The target is a polyketide cyclase from Kibdelosporangium. Its binding site combines a largely hydrophobic patch, formed mainly by helix and strand residues, with a neighbouring loop that carries a glutamate.

Target sequence: MVTSIVIDAPPDRVWHVLTAFDQYGRWHPTLEIRRGEPVPGSPIQMRIAAGTAAERAAEGTVLEATANHVLSWEGGMPGLLYGHHRFELAEQDGRTHLTNRESFTGSMVAEVMAGGREVLLAEFDAANQALKAYAEA

Starting antibody Fv: VH: QVQLVQSGAEVRKPGASVKVSCKASGDNFIAYKISWVRQAPGQGLEWMGGIIPLFKTTNYAQAFQGRVTITANESTSTAYMELSSLRSEDTAIYYCARNLALWETIGYWGAGTLVTVSS VL: DIQMTQSPSTLSASIGDRVTITCRASEGISNLLAWYQQKPGKAPKLLIYKASTLQSGAPSRFSGSGSGTDFTLTISSLQPDDFATYYCQQYKAKSLTFGGGTKLEIK

Co-folded model of the target and the binder:
């Protein structure tokens, strides 16, 4: 699952917003980060789809935090439903091309993704738009 | 084919508790929300709360917070609703219900369990 | 909680009539609105979800419309089997709420 957006701000500005885990509630429409640091190996605790009928907790680990380039983490229920989330930043004429992707593994993926793919894509697009608005302000 | 089989009718005195069960047939029990909805005689539908076992997420309606406990046993594909400190106005039919799909609304309903609270 | 206001509470109609039932949310719920039919002594039955998607097995004379705060259920030509109570329900918030119901009776 992959979405992208062009943000009219340099990559270091976008990076600062993405790595301020304690500030996600100020801009992100549905994700809160309850615990974690933007460093590889850090545990991360999230509330996903916050305030909606699909609200759920997720726990995992930060995988990569390469300044101005890649932020990724993994989380969920190993063997059942486990996500790998990746933000990729590329500079584009003083702007940032953001790629926002997630893949899932586990025995329940097919069942969860039945009807859920469109919901997740809409959440990713809304989050990309919110990040753009926040980073450009 | 989803079927939800509920436990039988219950009679309780005020101040007691009641626990209703709901056994779900079909695959992938843990991936679906099980909700509990009650209906007092001649009244409308009232959502009490629900559970998504896969996410270990339980939500309760504000009116029932502190009195209702919803649990699930994944090995038996069974959800439970326990209501404590019963009052006569808790006399109702209690339905369990499963979402049509994880991200959708309620699509399948049990037949209901009558709980009568009388002194 | 999101309050759902349903009107009318009771509706009398004849076989063959076009019937419209309305539902208003206290705040925007996008298209996350469902309609249920309930007959006496029976559990509710899903008719429509996502405001306008007809559930498999529901008669094509049922349709739903609306988004945001204002929604309608329409029965294009009322049949004897349609005399029941109808409930709207939002599923945007984690706390689900139902409308008060519309009892559809024979005139």
């Amino acid at each position: 699952m992959v979405t992208s957006i062009v943000i009219d701000a340099p990559p270091d500005r976008v990076w600062h917003v993405l790595t301020a885990f304690d500030q996600y509630g100020r801009w992100h429409p549905t994700l809160e980060i309850r615990r974690g640091e933007p460093v590889p190996g850090s545990p991360i605790q999230m509330r996903i789809a916050a305030g909606t009928a699909a609200e759920r907790a997720a726990e995992g680990t930060v995988l990569e935090a390469t300044a101005n380039h890649v932020l990724s983490w993994e989380g969920g229920m190993p063997g059942l439903l486990y996500g790998h989330h990746r933000f990729e930043l590329a500079e584009q004429d003083g702007r940032t091309h953001l790629t926002n992707r997630e893949s899932f593994t586990g025995s329940m993926v097919a069942e969860v993704m039945a009807g859920g793919r469109e919901v997740l894509l809409a959440e990713f697009d809304a989050a990309n738009q919110a990040l753009k608005a926040y980073a450009e302000a | 084919q989803v079927q939800l089989v509920q436990s039988g009718a219950e009679v309780r005195k005020p101040g007691a508790s009641v626990k209703v069960s709901c056994k779900a047939s079909g695959d992938n029990f843990i991936a679906y929300k099980i909700s509990w909805v009650r209906q007092a005689p001649g009244q409308g539908l009232e959502w009490m709360g629900g559970i998504i076992p896969l996410f270990k997420t339980t939500n309760y309606a504000q009116a029932f917070q502190g009195r209702v406990t919803i649990t699930a046993n994944e090995s038996t594909s069974t959800a439970y609703m326990e209501l404590s400190s019963l009052r006569s106005e808790d006399t109702a039919i209690y339905y369990c219900a499963r979402n049509l799909a994880l991200w959708e609304t309620i699509g399948y309903w049990g037949a209901g369990t009558l709980v009568t609270v009388s002194s | 909680d999101i309050q759902m206001t349903q009107s009318p509470s009771t509706l009398s109609a004849s076989i063959g009539d076009r019937v419209t039932i309305t539902c208003r949310a206290s705040e925007g719920i996008s298209n996350l609105l469902a309609w249920y039919q309930q007959k006496p002594g029976k559990a509710p039955k899903l008719l429509i979800y996502k405001a306008s998607t007809l559930q498999s097995g529901a008669p094509s004379r049922f349709s739903g419309s609306g988004s945001g705060t204002d929604f309608t259920l329409t029965i294009s030509s009322l049949q004897p089997d349609d005399f029941a109570t109808y409930y709207c329900q939002q599923y945007k918030a984690k706390s689900l709420t139902f409308g008060g119901g519309t009892k559809l009776e024979i005139k």

All structures and outcomes here are computed predictions, not laboratory measurements. Binder residues are marked VH or VL, and numbering is sequential along each chain.

At the start, VH L54 and VH F55 cover the patch around target M77 and L81, while VH W103 lies against helical target residues V112, G116 and V119. VL reaches the loop at target A53 and E55. Each variant is made from and compared with the reference, the best design so far.

## Variant 1: VL K94V

Q: True or false: relative to the reference, VL K94V would favor binding.

A: False; it is predicted to disfavor binding. This CDR-L3 lysine forms a salt bridge with target E55, which valine cannot do. That loss is a plausible cause, though the variant has no reliable pose.

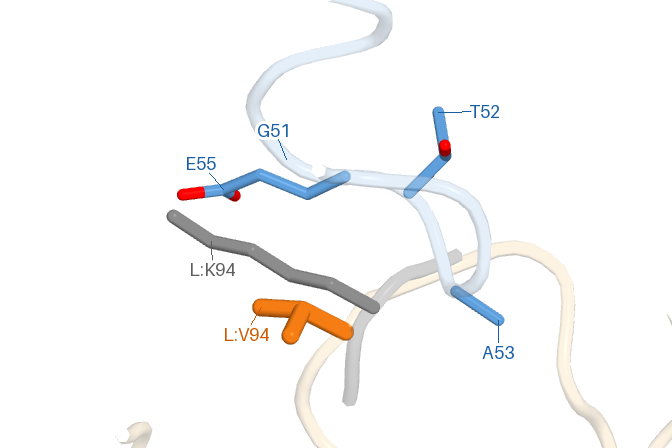
VL K94V near target G51, T52, A53 and E55, with the old side chain gray, the new one orange and target residues blue. Here and below, any dashes link polar atoms that lie close in one sampled model; only those that persist from model to model count as bonds in the text.

## Variant 2: VH A101I and VH L102Y

Q: Is the effect of VH A101I with VH L102Y on affinity enhancing, neutral or detrimental?

A: Neutral, as modelled, so neither is kept. In CDR-H3, isoleucine grazes target E111, G115 and G116, where alanine made no steady contact. Tyrosine rests on target R56, whereas leucine met V112. Elsewhere, VH N28 gains a hydrogen bond to target S107 and VH R98 a salt bridge to target E111, without net benefit.

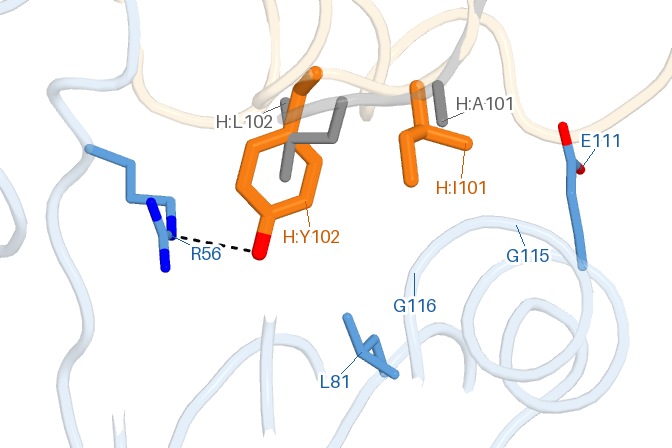
VH A101I and VH L102Y near target R56, E111 and G116, with the old binder laid onto the new pose.

## Variant 3: VL Y91K

Q: Choose one label for VL Y91K: beneficial, detrimental or neutral.

A: Strongly detrimental, in the prediction. The CDR-L3 tyrosine only brushes target A53, and the lysine variant cannot be placed reliably. So faint a contact does not explain the loss; perhaps the ring supports the binder's own loops.

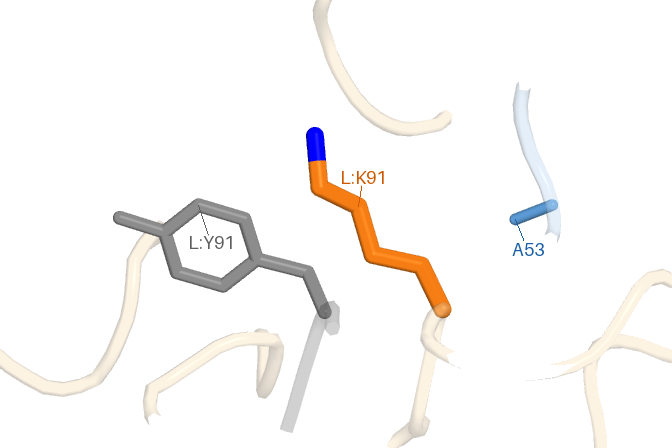
VL Y91K beside target A53.

## Variant 4: VL K92Y

Q: Can you tell me whether VL K92Y damages the interface?

A: Yes, predicted binding suffers. This CDR-L3 lysine shares a backbone-to-backbone hydrogen bond with target A53. Tyrosine could in principle keep it, but its placement is uncertain, leaving the cause open.

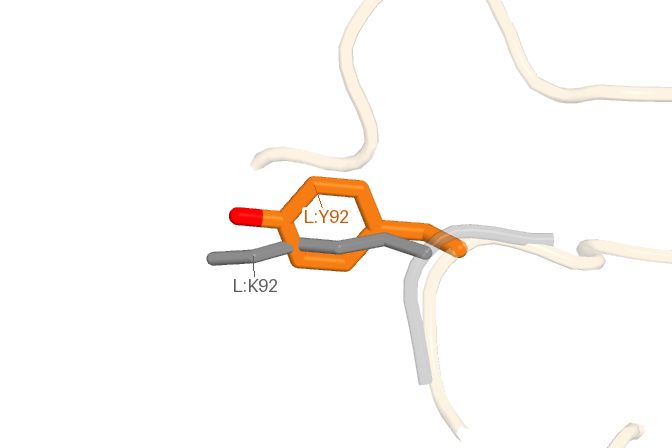
VL K92Y, with no target residue close enough to draw.

## Variant 5: VH L102K

Q: I'm curious: does VH L102K leave the target bound more firmly?

A: No, far less firmly, by prediction. The leucine sits against target V112, and no dependable pose emerges with lysine. A charge is probably costly beside that nonpolar side chain.

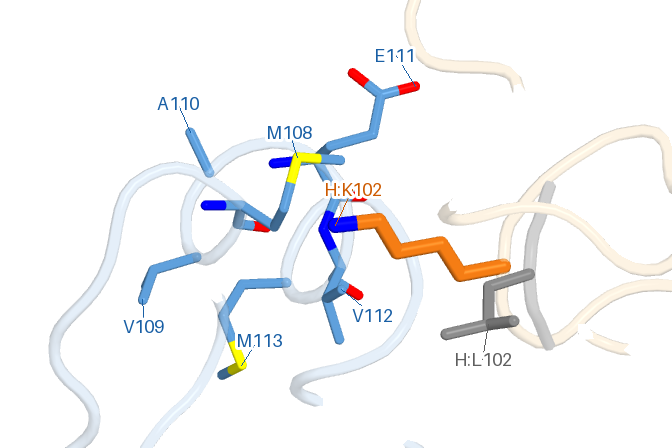
VH L102K laid onto the reference pose, beside target M108 through M113.

## Variant 6: VH I30H

Q: Is VH I30H predicted to improve on the reference?

A: No, it is roughly equal, and isoleucine stays. This CDR-H1 residue leans on target L80, which the more polar histidine only skims. A new hydrogen bond from VH K33 to the backbone of target A53 may compensate.

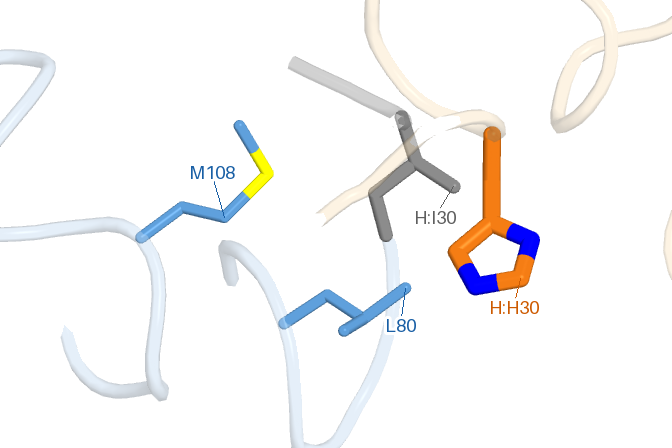
VH I30H near target L80 and M108.

## Variant 7: VH I30W and VH F55L

Q: True or false: VH I30W with VH F55L would favor binding.

A: False; the pair is predicted to disfavor it greatly. The isoleucine contacts target L80, and the CDR-H2 phenylalanine covers target R56, M77 and L81. The new arrangement is unresolved. Tryptophan may crowd the patch or leucine may underfill it, but neither edit is tested alone.

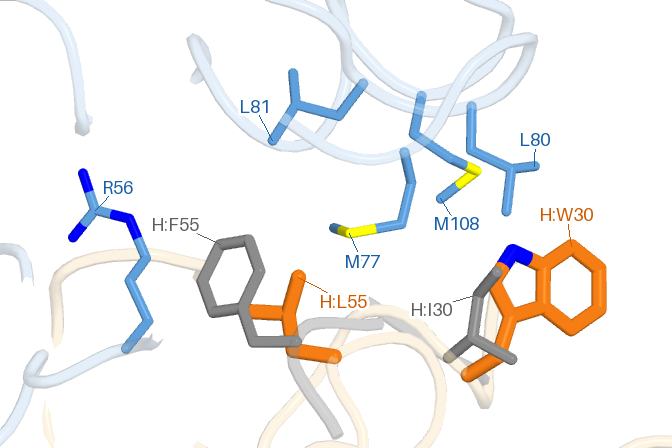
VH I30W and VH F55L laid onto the reference pose, near target R56, M77, L80, L81 and M108.

## Variant 8: VH Y32W

Q: Classify the effect of VH Y32W on affinity: enhancing, neutral or detrimental?

A: Detrimental, as computed. The CDR-H1 tyrosine lies against target E111 and hydrogen-bonds to it. Tryptophan, bulkier and lacking the hydroxyl, probably cannot match that geometry, although its own contacts are uncertain.

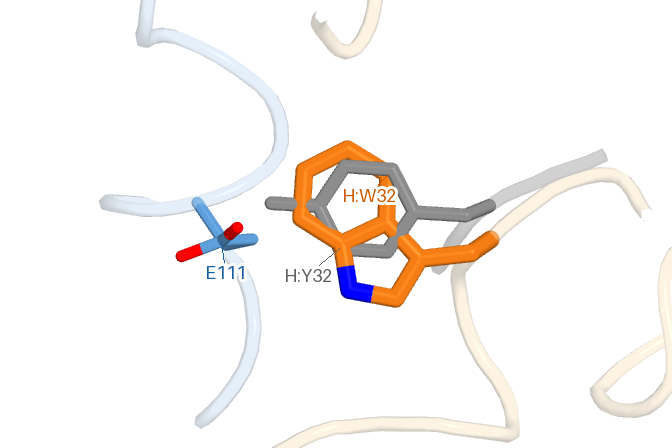
VH Y32W laid onto the reference pose, beside target E111.

## Variant 9: VH A31Y and VL K94Y

Q: Which label fits VH A31Y with VL K94Y: beneficial, detrimental or neutral?

A: Detrimental, with a large predicted loss and no trustworthy pose. A bulky ring replaces a CDR-H1 alanine that grazes target M108 and E111, while the charge that paired with target E55 disappears. Either edit could contribute.

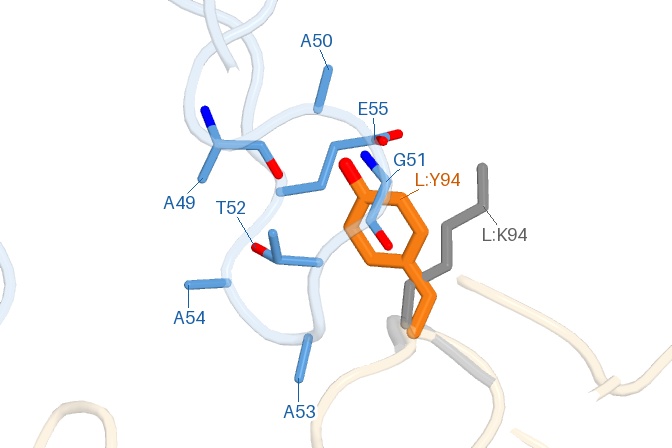
VL K94Y laid onto the reference pose, beside target A49 through E55.

## Variant 10: VL K94L

Q: Would you be able to say whether VL K94L damages the interface?

A: Yes, modelled binding suffers badly, and the binder's position is unclear. Like valine and tyrosine, leucine cannot form the salt bridge to target E55, which suggests that the positive charge matters here.

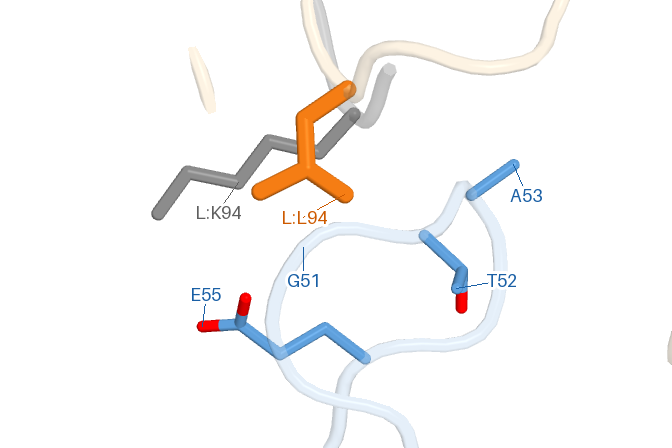
VL K94L near target G51, T52, A53 and E55.

## Variant 11: VH L54F and VL Y91G

Q: Do VH L54F and VL Y91G leave the target bound more firmly than the reference does?

A: No, less firmly, as predicted. The CDR-H2 leucine nestles among target M77, L80, L81 and M108, while the tyrosine just reaches target A53. Phenylalanine might fit poorly, or glycine might loosen CDR-L3; the paired edits and uncertain pose leave this undecided.

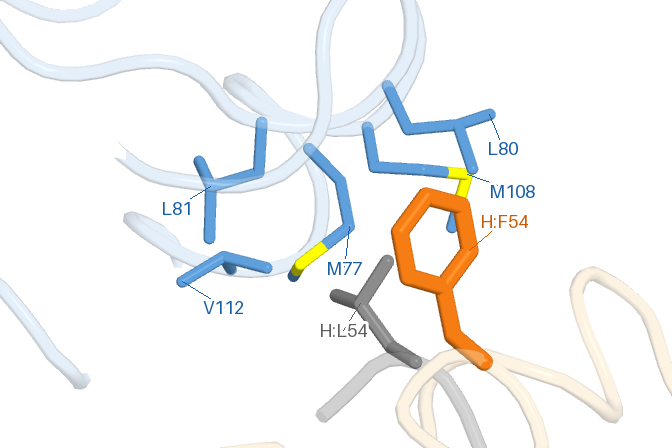
VH L54F laid onto the reference pose, among target M77, L80, L81, M108 and V112.

## Variant 12: VH A31V

Q: Would you let me know whether VH A31V is predicted to be an improvement?

A: No, it is a step backward. Alanine lightly touches target M108 and E111, and valine yields no convincing pose. There may be little room for a larger side chain.

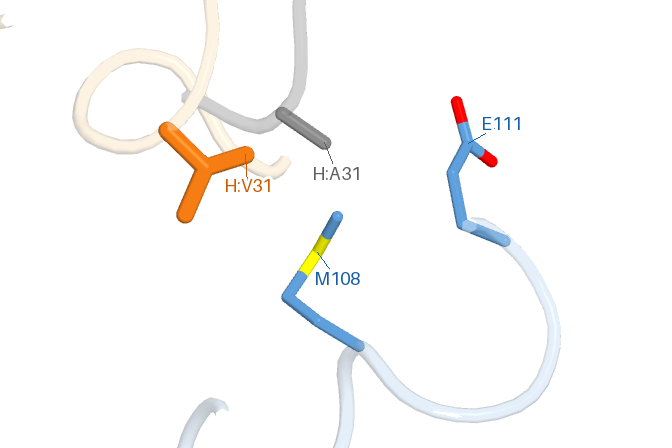
VH A31V near target M108 and E111.

## Variant 13: VL K92E and VL L96I

Q: True or false: VL K92E with VL L96I would favor binding.

A: False; predicted binding falls sharply. Both CDR-L3 residues meet target A53, lysine through its backbone and leucine only faintly. The new contacts are unknown. Glutamate might be repelled by target E55, but its effect cannot be separated from isoleucine's.

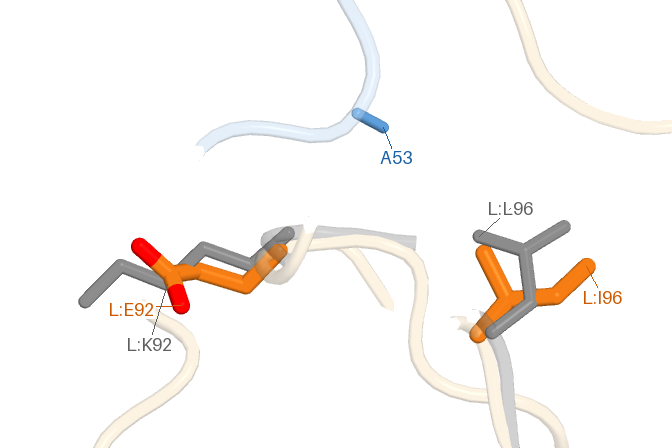
VL K92E and VL L96I laid onto the reference pose, beside target A53.

## Variant 14: VH L54I

Q: How would you classify VH L54I: enhancing, neutral or detrimental?

A: Enhancing for predicted affinity, so this becomes the reference. Isoleucine keeps leucine's contacts with target M77, L80, L81 and M108. Elsewhere, VH K33 and the VL A93 backbone gain hydrogen bonds to the backbone of target A53, although VL K94 nears the likewise positive target R47. Branching closer to the backbone may seat the binder more favorably.

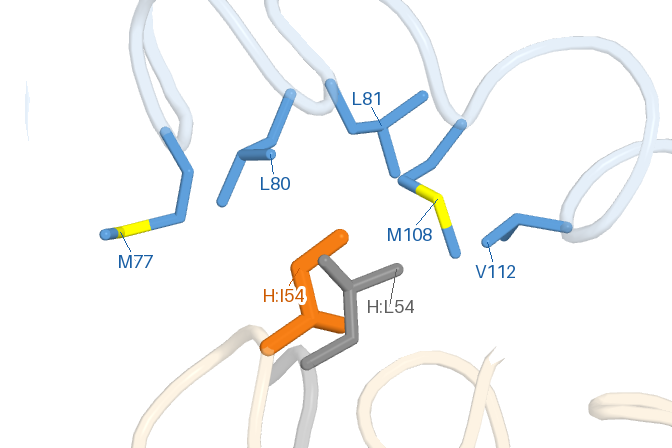
VH L54I among target M77, L80, L81, M108 and V112.

## Variant 15: VH N28T

Q: Choose one label for VH N28T: beneficial, detrimental or neutral.

A: Beneficial, as modelled, and the edit is carried forward. In the current reference, this CDR-H1 asparagine contacts target M108 and E111 and hydrogen-bonds to the latter. Threonine keeps both contacts without the bond. Its methyl group may suit the methionine, but the contacts alone do not explain the gain.

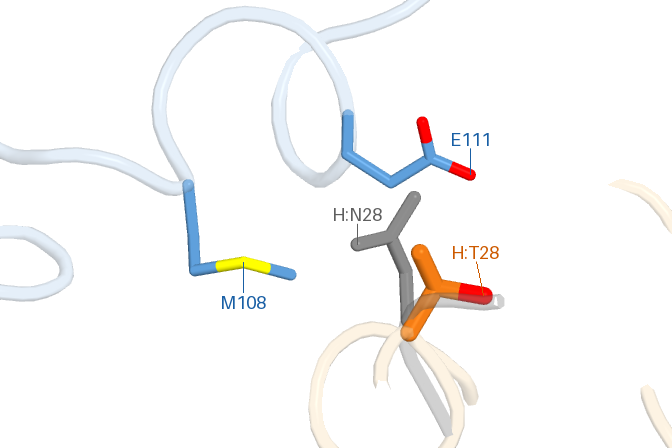
VH N28T near target M108 and E111.

## Variant 16: VH L100I and VH L102F

Q: Can you tell me whether VH L100I with VH L102F damages the interface?

A: No, predicted binding benefits, and both edits are kept. Neither residue at VH 100 steadily touches the target. VH L102 rests on target R56 in the reference, whereas phenylalanine meets target V112; VH I30 also regains target L80. A nonpolar ring plausibly suits the valine, but neither edit can take sole credit.

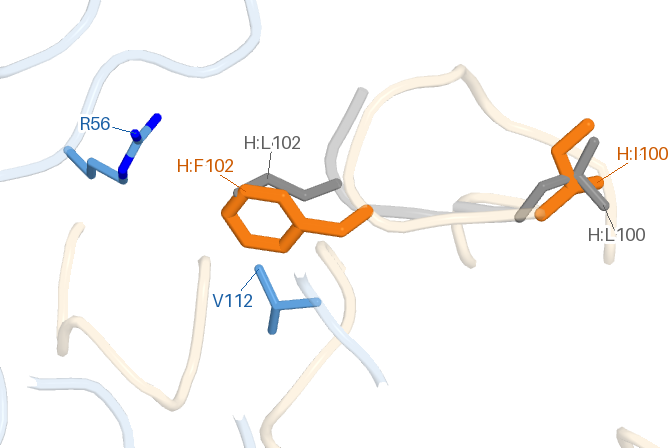
VH L100I and VH L102F with target R56 and V112.

## Variant 17: VH A31M

Q: I'd appreciate your insight: does VH A31M leave the target bound more firmly?

A: No, less firmly, by prediction. Alanine only brushes target M108 and E111, while methionine presses on both and on V112. However, VH I30 loses target L80, and VH I54 loses target L81 and M108. The added bulk seems to displace its neighbours, consistent with the valine and tyrosine results.

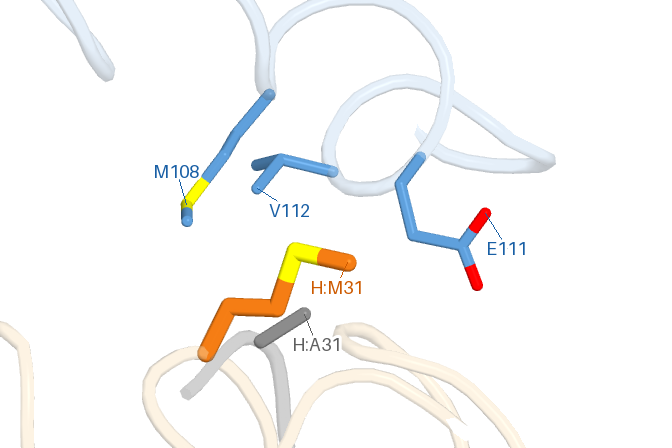
VH A31M near target M108, E111 and V112.

## The resulting design

The best design is variant 16, carrying VH N28T, VH L54I, VH L100I and VH L102F. Its predicted binding is far better than the starting design's, and its interface is modelled with confidence.

Final sequence: VH: QVQLVQSGAEVRKPGASVKVSCKASGDTFIAYKISWVRQAPGQGLEWMGGIIPIFKTTNYAQAFQGRVTITANESTSTAYMELSSLRSEDTAIYYCARNIAFWETIGYWGAGTLVTVSS VL: DIQMTQSPSTLSASIGDRVTITCRASEGISNLLAWYQQKPGKAPKLLIYKASTLQSGAPSRFSGSGSGTDFTLTISSLQPDDFATYYCQQYKAKSLTFGGGTKLEIK

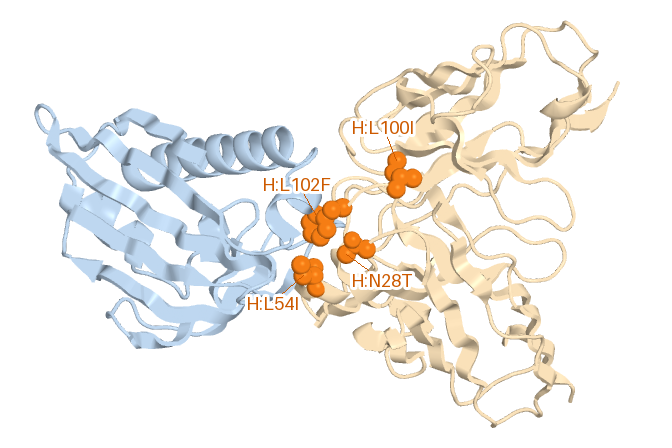
The whole final complex, with the target pale blue, the binder pale orange and side chains that differ from the start as orange spheres.

## What this target wants

The predictions favor closely fitted hydrophobic side chains over target L80, L81 and M108, with isoleucine at VH 54 and threonine at VH 28, supported by VH I30 and VH F55. Beside target V112, they favor a nonpolar residue at VH 102, with phenylalanine doing best in company with VH I100. VH W103, never edited, hydrogen-bonds to the backbone of target V112 and covers target G115, G116, V119 and L120.

Among polar contacts, the predictions favor tyrosine at VH 32 for target E111 and lysine at VL 94 for target E55, while VH K33 and VL K92 hold the backbone of target A53. They argue against enlarging VH A31, placing lysine at VH 102 or VL 91, replacing VL K92 with tyrosine, or removing the charge at VL 94.